# Designing a nanobody against a YbaB/EbfC family protein

The target is a YbaB/EbfC DNA-binding family protein from Actinomycetes.

Target sequence: MRIEVEGSNPTADLESLRDWFAEVDELRGRVDEIQAPAGADKLGPLLEALSVAAGSGGVAAAVAASVIAWLRTRAGVVRVRVERPDGTKVSVDATSVRTLSPEAVRAQVEQLLSAIEPPR

Starting nanobody, numbered sequentially along the chain: QVQLVESGGGLVQAGGSLRLSCAASGFTFSKNFMWWYRQAPGKEREWVAAISRSGSKTWYADSVKGRFTISRDNAKNTVYLQMNSLKPEDTAVYYCNVNDYFTTDKNGNYWGQGTQVTVSA

In silico complex, binder last:
Amino acid sequence: MRIEVEGSNPTADLESLRDWFAEVDELRGRVDEIQAPAGADKLGPLLEALSVAAGSGGVAAAVAASVIAWLRTRAGVVRVRVERPDGTKVSVDATSVRTLSPEAVRAQVEQLLSAIEPPR
Amino acid sequence: QVQLVESGGGLVQAGGSLRLSCAASGFTFSKNFMWWYRQAPGKEREWVAAISRSGSKTWYADSVKGRFTISRDNAKNTVYLQMNSLKPEDTAVYYCNVNDYFTTDKNGNYWGQGTQVTVSA
């Protein structure tokens, strides 16, 4: 699955999300970087997206929980977009999750998980 | 065009009941969780309830558990909030929300215009 971040600082936020995923055991060795090539007048390649290898049901659950937890740490306007291999796209805004009670967070995690899991 | 239209608000005495409806269009309703929020004057918008795609799972804020029931009718693209044992602190504008949806041309956070609920002491 492909993961992008939109907002005022998308590259910095995506680097932060990458580092967040690095602390999640279920995602270890399953996250790759997708970078745009550097242009003639640009300083190096830019991190554009993360790719997460769908190997087990535990990966989708870990992605869902980790994305929601990460979004709750964001102070500004931030959106995470997840694209499944079949082209299905979903998005979650930090404003939808930032101030939620634990029960509402569980509902948001379940919503994102149900959107990124393969059909059964 | 995503549209959410709330209705069913009004003035009710404490202990009374109201049923809110939210008619949805412009997205695949049955593929999305639906959410209710409320906002009292001078306060931040707060979450109230959520319902899964099929309606098989529901979640509630502690302040409304046992009093409010969320439901949906996917054939009518409508989500409901049954509010019983209403209290003055339930006075607010109530909003339905979709914040995660499957369309190739839409982003996933939309709000209705809201419906006023006023609970007199």

All structures and outcomes here come from a prediction model rather than measurement, so real binding may differ.

1. The first variant changes R to M at position 53 in CDR2 and G to V at position 108 in CDR3. It is more likely to bind than the starting design, by the model, and becomes the reference on which the next variants are built. R53 hydrogen-bonds to the backbone of target S114, whereas M53 only grazes that residue. V108 adds faint contact with target R79 and D93. These small changes do not clearly explain the gain.

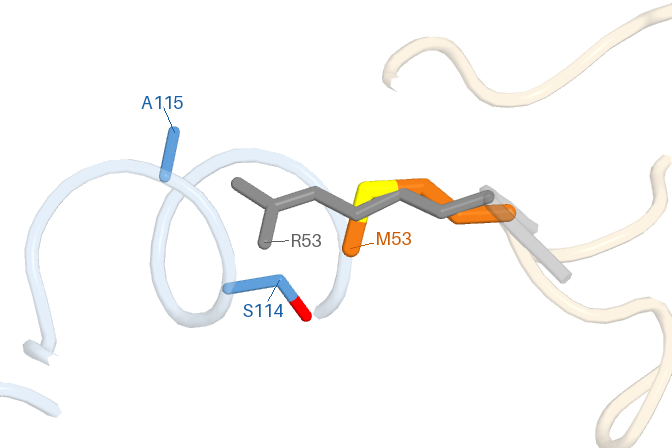
R to M at position 53 near target S114 and A115, with the old side chain in gray, the new one in orange and target residues in blue. Here and below, any dashes link polar atoms that lie close in one sampled model; only those that persist from model to model count as bonds in the text.

2. Next come three CDR3 mutations: T to S at position 103, T to F at position 104 and N to I at position 109. Together they are expected to hurt badly, and they are dropped. The original residues only brush target S91, R79 and S96, respectively, and the variant has no reliable placement on the target. Putting hydrophobic groups beside this polar patch may be costly, but such light contacts offer little evidence.

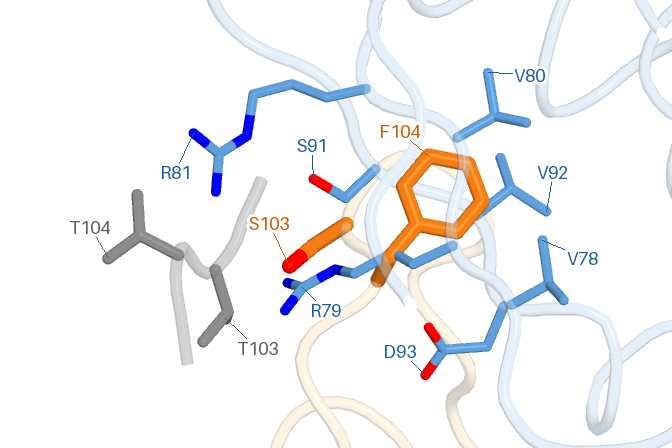
T to S at position 103 and T to F at position 104, overlaid on the reference pose by target R79, R81 and S91.

3. Changing F to L at position 33 in CDR1 and T to I at position 103 in CDR3 makes binding far less likely, by the model. In the reference, F33 rests against E110 and Q111 on a target helix, while T103 lightly touches target S91. The new complex is too uncertain to read contacts from. Leucine may fit the helix poorly, though either mutation could be responsible, and neither is kept.

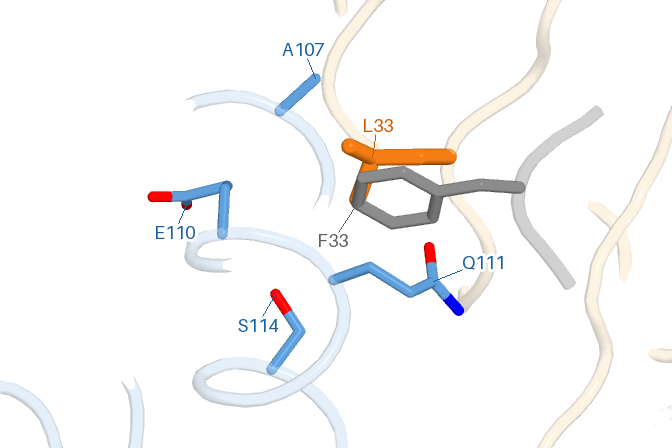
F to L at position 33, beside target A107, E110 and Q111.

4. This variant combines F to Q at position 33, W to Q at position 35 and N to T at position 109. The set is expected to hurt greatly, so the reference stays. In CDR1, W35 covers target A104, A107 and Q108 and hydrogen-bonds to Q111, while Q35 offers only a hydrogen bond to Q108. Q33 still meets target Q111 and bonds to the backbone of A107, and position 109 stays barely engaged. The new hydrogen bonds probably cannot replace a broad ring lying over small alanines.

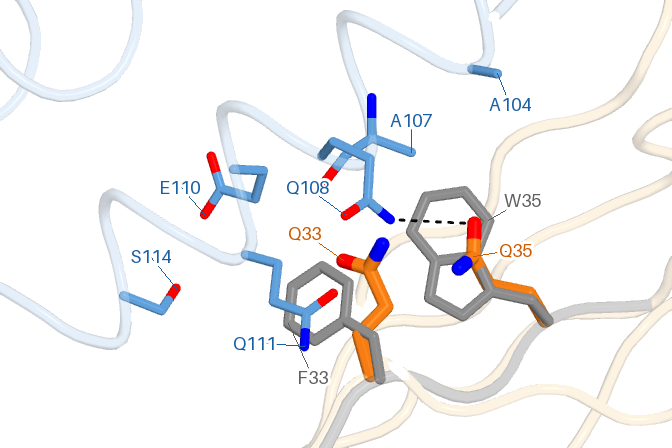
F to Q at position 33 and W to Q at position 35, with target A104, A107, Q108 and Q111.

5. Within CDR3, the mutations are N to K at position 99, Y to K at position 101 and T to Y at position 103. By the model, this variant is much less likely to bind, and it is discarded. Y101 nestles against target V90, V92, Q111 and L112, bonds to Q108 and pairs its backbone with that of S91. K101 merely skims S91. N99's hydrogen bonds to target S96 and Q111 vanish, Y103 finds no lasting partner, and binder F102 leaves target T88. Lysine's charge likely suits this partly hydrophobic site poorly.

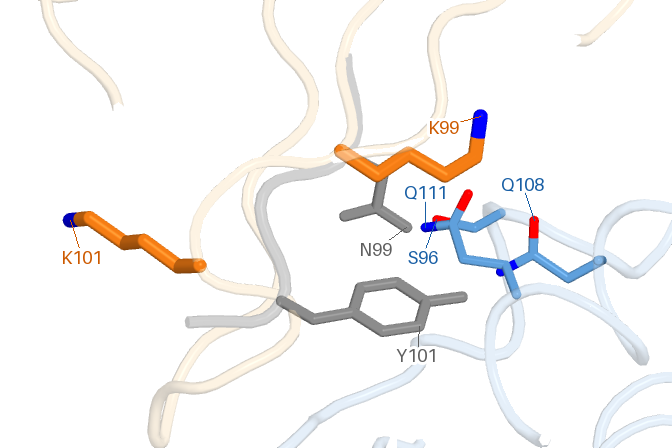
N to K at position 99 and Y to K at position 101 near target S96, Q108 and Q111, with the reference overlaid on the new pose.

6. Pairing Y to H at position 101 with V to E at position 108 is expected to hurt, and the pair is set aside. H101 keeps contact with target V90 and hydrogen-bonds to Q111, but loses V92, L112, the bond to Q108 and the backbone pairing with S91. E108 makes no lasting contact, and binder N99 loses its backbone bond to target Q111. Histidine may be too polar for the groove between the target's strand and helix.

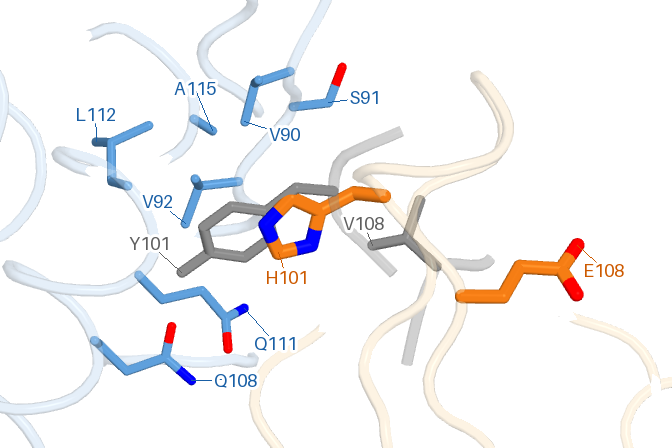
Y to H at position 101 and V to E at position 108, with target V90, S91, V92 and Q111.

7. With K to V at position 57 in CDR2 and K to Q at position 106 in CDR3, the model rates binding as far less likely. K57 forms a salt bridge with target E110, whereas K106 only grazes target R79 and D93. No dependable complex emerges, and the reference stands. Since valine cannot pair with a negative charge, the missing salt bridge is the likelier cause, although it is not tested alone.

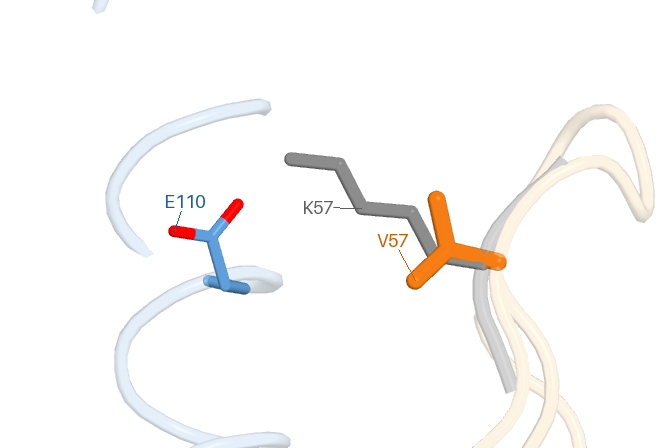
K to V at position 57, overlaid on the reference pose beside target E110.

8. Here the mutations are F to T at position 33, Y to I at position 101 and N to Q at position 109. They are expected to help, and this variant becomes the reference. T33 retains contact with target Q111, and I101 holds V90, Q111 and the S91 backbone pairing, though each touches less than the ring it replaces. Q109 lies against target S96 and hydrogen-bonds to it, where N109 hardly reaches. Elsewhere, binder N32 gains a bond to target Q111 as W35 loses its own, and K57 and W59 add packing on target E110 and R106, respectively. The benefit may lie in this overall resettling.

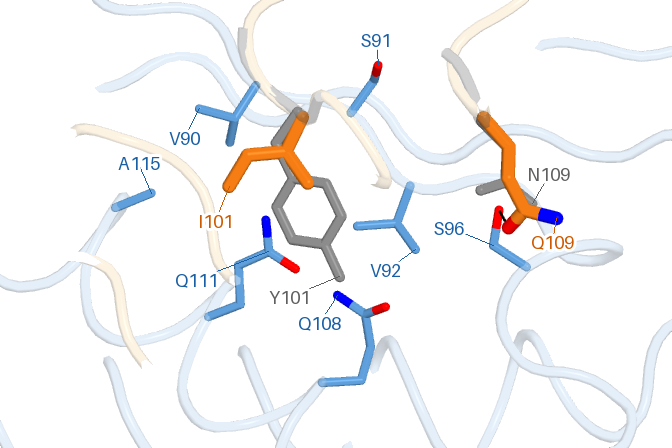
Y to I at position 101 and N to Q at position 109, with target V90, S91, S96 and Q111.

9. The next variant carries A to P at position 50, I to V at position 101 and V to L at position 108. It is much less likely to bind, by the model, and is not kept. In the reference, A50 in CDR2 just reaches target A107, I101 sits on V90 and Q111, and V108 leans on D93. The variant cannot be placed with confidence. Proline could distort the start of CDR2, and valine may be too short at position 101, but the effects cannot be separated.

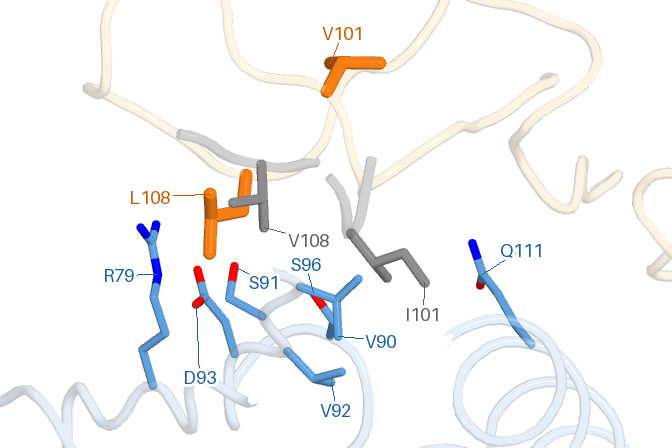
I to V at position 101 and V to L at position 108, overlaid on the reference pose by target V90, D93 and Q111.

10. Mutating N to M at position 99 and K to N at position 106 is expected to hurt severely, leaving the reference unchanged. Backbone bonds survive at both positions, to target Q111 and R79 respectively, and binder T33 even gains a bond to Q111. However, N99's side chain hydrogen-bonds to target S96 and Q108, while M99 simply rests on S96. This suggests that the spot needs a polar partner more than extra hydrophobic bulk.

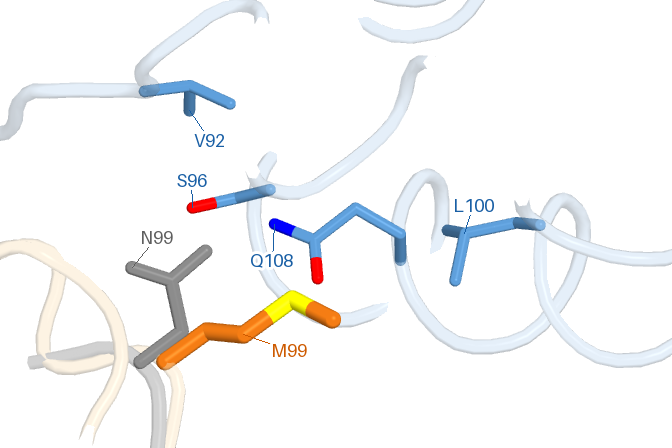
N to M at position 99, among target V92, S96, L100 and Q108.

11. This variant takes W to F at position 35 and I to H at position 101. Binding becomes far less likely, by the model, and both are dropped. W35 spans target A104, A107 and Q108, and I101 meets V90 and Q111, but the contacts of their replacements cannot be trusted. A smaller ring on the helix and a more polar residue in the groove plausibly weaken both anchors at once.

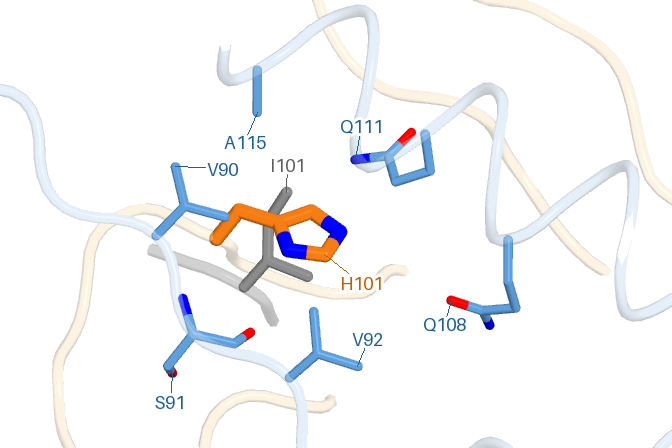
I to H at position 101, with target V90, S91, V92 and Q111.

12. The mutations K to I at position 31 in CDR1 and K to G at position 106 in CDR3 are expected to help, giving a new reference. Position 31 has no stable target contact before or after. At position 106, the backbone hydrogen bond moves from target R79 to S91. Binder T103 also gains a backbone bond to S91, and I101 now reaches target V92 and L112, although N32 and Q109 lose their bonds to target Q111 and S96. Glycine's flexibility may let CDR3 settle along the target strand, but a contribution from I31 cannot be excluded.

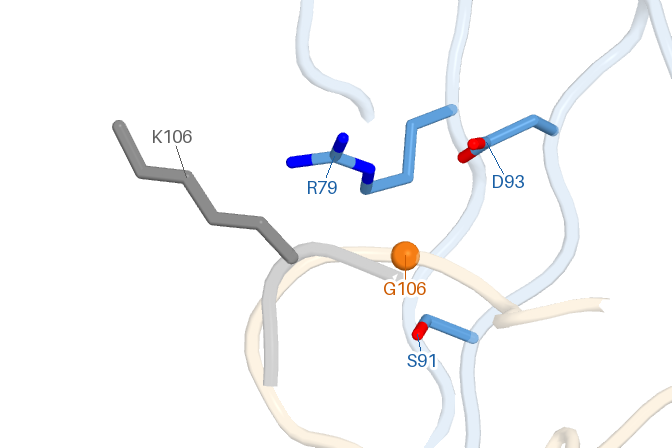
K to G at position 106 near target R79, S91 and D93, with the earlier binder overlaid on the new pose.

13. Now the variant has M to N at position 53, N to D at position 99 and V to G at position 108. The model finds it much less likely to bind, so the reference holds. Of the original residues, only N99 steadily engages the target, bonding to Q108 and, through its backbone, Q111. With no credible structure for the variant, the cause is uncertain. Aspartate adds a charge and removes a hydrogen-bond donor, and another glycine might leave CDR3 too loose.

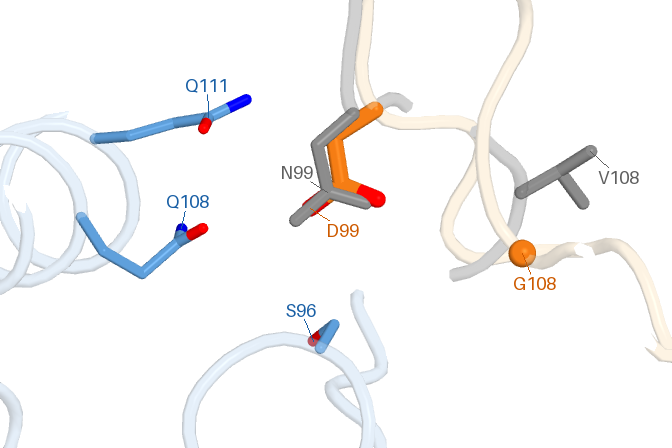
N to D at position 99 and V to G at position 108, overlaid on the reference pose by target S96, Q108 and Q111.

14. Combining W to H at position 59 in CDR2 with I to Q at position 101 is expected to hurt a great deal. W59 stretches along target E103, R106, A107 and E110, while I101 fills the groove lined by V90, V92, Q111 and L112. The model gives no firm arrangement for the variant, which is discarded. Both mutations trade hydrophobic surface for polar groups, probably undermining the packing.

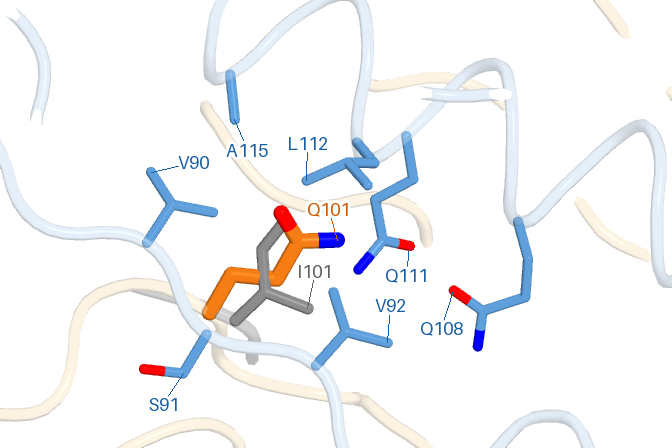
I to Q at position 101, with target V90, V92, Q111 and L112.

15. This set comprises W to Y at position 35, I to H at position 101 and T to E at position 103. By the model, binding is far less likely, and none is carried forward. Besides altering the helix and groove anchors, it replaces a threonine that bonds to target S91 through both backbone and side chain. The new contacts are unresolved. Histidine at position 101 again accompanies a setback, which suggests a poor fit, though it always comes with other mutations.

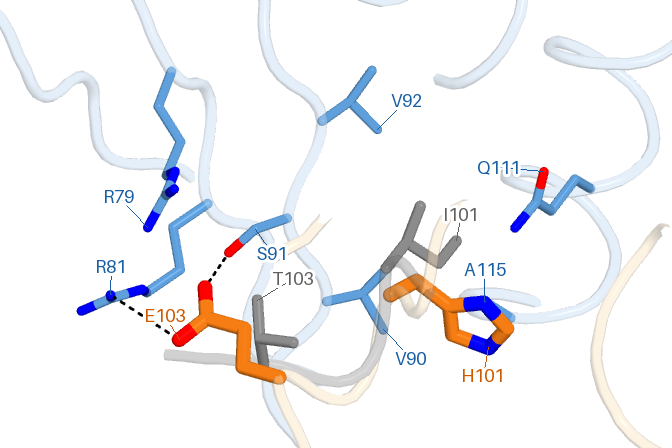
I to H at position 101 and T to E at position 103, with target R81, V90, S91 and V92.

16. Changing A to P at position 50 and G to E at position 106 is expected to hurt heavily, and the reference remains. A50 barely meets target A107, while G106 makes a backbone bond to target S91. The variant has no convincing bound structure, but both mutations restrict the shapes a backbone can take. Proline also appears in variant 9 and could account for the loss alone, so the case against glutamate is open.

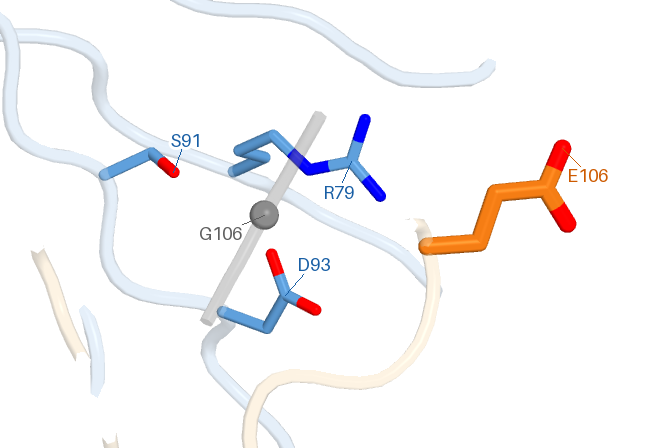
G to E at position 106, overlaid on the reference pose near target R79, S91 and D93.

17. This variant makes T to F at position 33, M to Q at position 53 and I to Y at position 101. It is less likely to bind, by the model, and is not adopted. F33 regains target E110, Y101 adds a bond to Q108, and Q53 bonds to S114 where M53 has no steady contact. Meanwhile, binder W35 gains a bond to target Q111 but leaves A104, W59 leaves R106, and N99 loses its bond to Q108. The restored rings may win local contacts at their neighbors' expense.

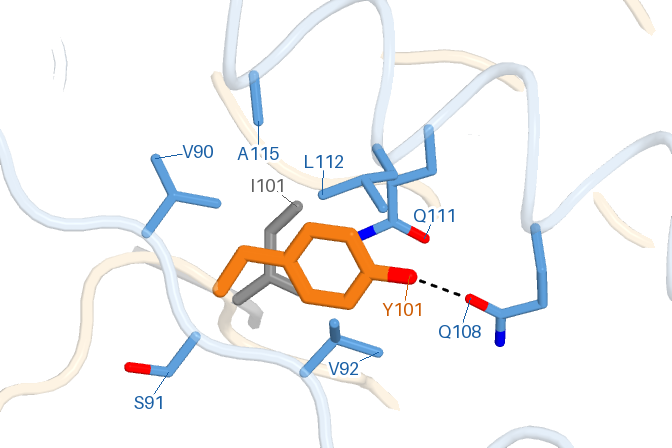
I to Y at position 101, with target V90, V92, Q108, Q111 and L112.

The best design overall is variant 12, which the model finds far more likely to bind than the starting nanobody. It carries the mutations from variants 1, 8 and 12, giving I31, T33, M53, I101, G106, V108 and Q109, and its interface is predicted with confidence.

Final sequence: QVQLVESGGGLVQAGGSLRLSCAASGFTFSINTMWWYRQAPGKEREWVAAISMSGSKTWYADSVKGRFTISRDNAKNTVYLQMNSLKPEDTAVYYCNVNDIFTTDGNVQYWGQGTQVTVSA

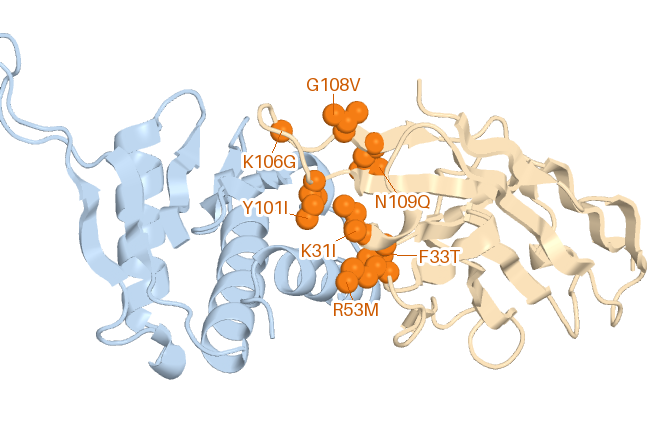
The whole final complex, with the target in pale blue, the binder in pale orange and side chains that differ from the start as orange spheres.

The predictions favor a binder that grips both the target's helix and the neighboring strand. Along the helix, they favor broad aromatic side chains: binder W35, W47 and W59 cover the surface around target A104 and A107. A positive charge at position 57 pairs with target E110, and a small threonine at position 33 is enough to meet Q111. Between helix and strand, position 101 suits a hydrophobic side chain, with isoleucine in the best design and tyrosine also fitting. Beside it, F102 covers target T88, V90 and A115, and N99 supplies a neutral amide for target Q108.

Along the strands, the favored contacts are mostly polar. Binder T103 and G106 bond to target S91, T104 and D105 make backbone bonds to R81 and R79, D105 forms a salt bridge with R81, and N107 engages V92, D93 and S96. A flexible glycine at position 106 appears to support this arrangement.

Because every variant changes several residues, the warnings are inferences. The predictions argue against shrinking the tryptophans at positions 35 and 59, removing the charge at 57, replacing N99, putting histidine, glutamine or lysine at 101, or introducing proline at 50.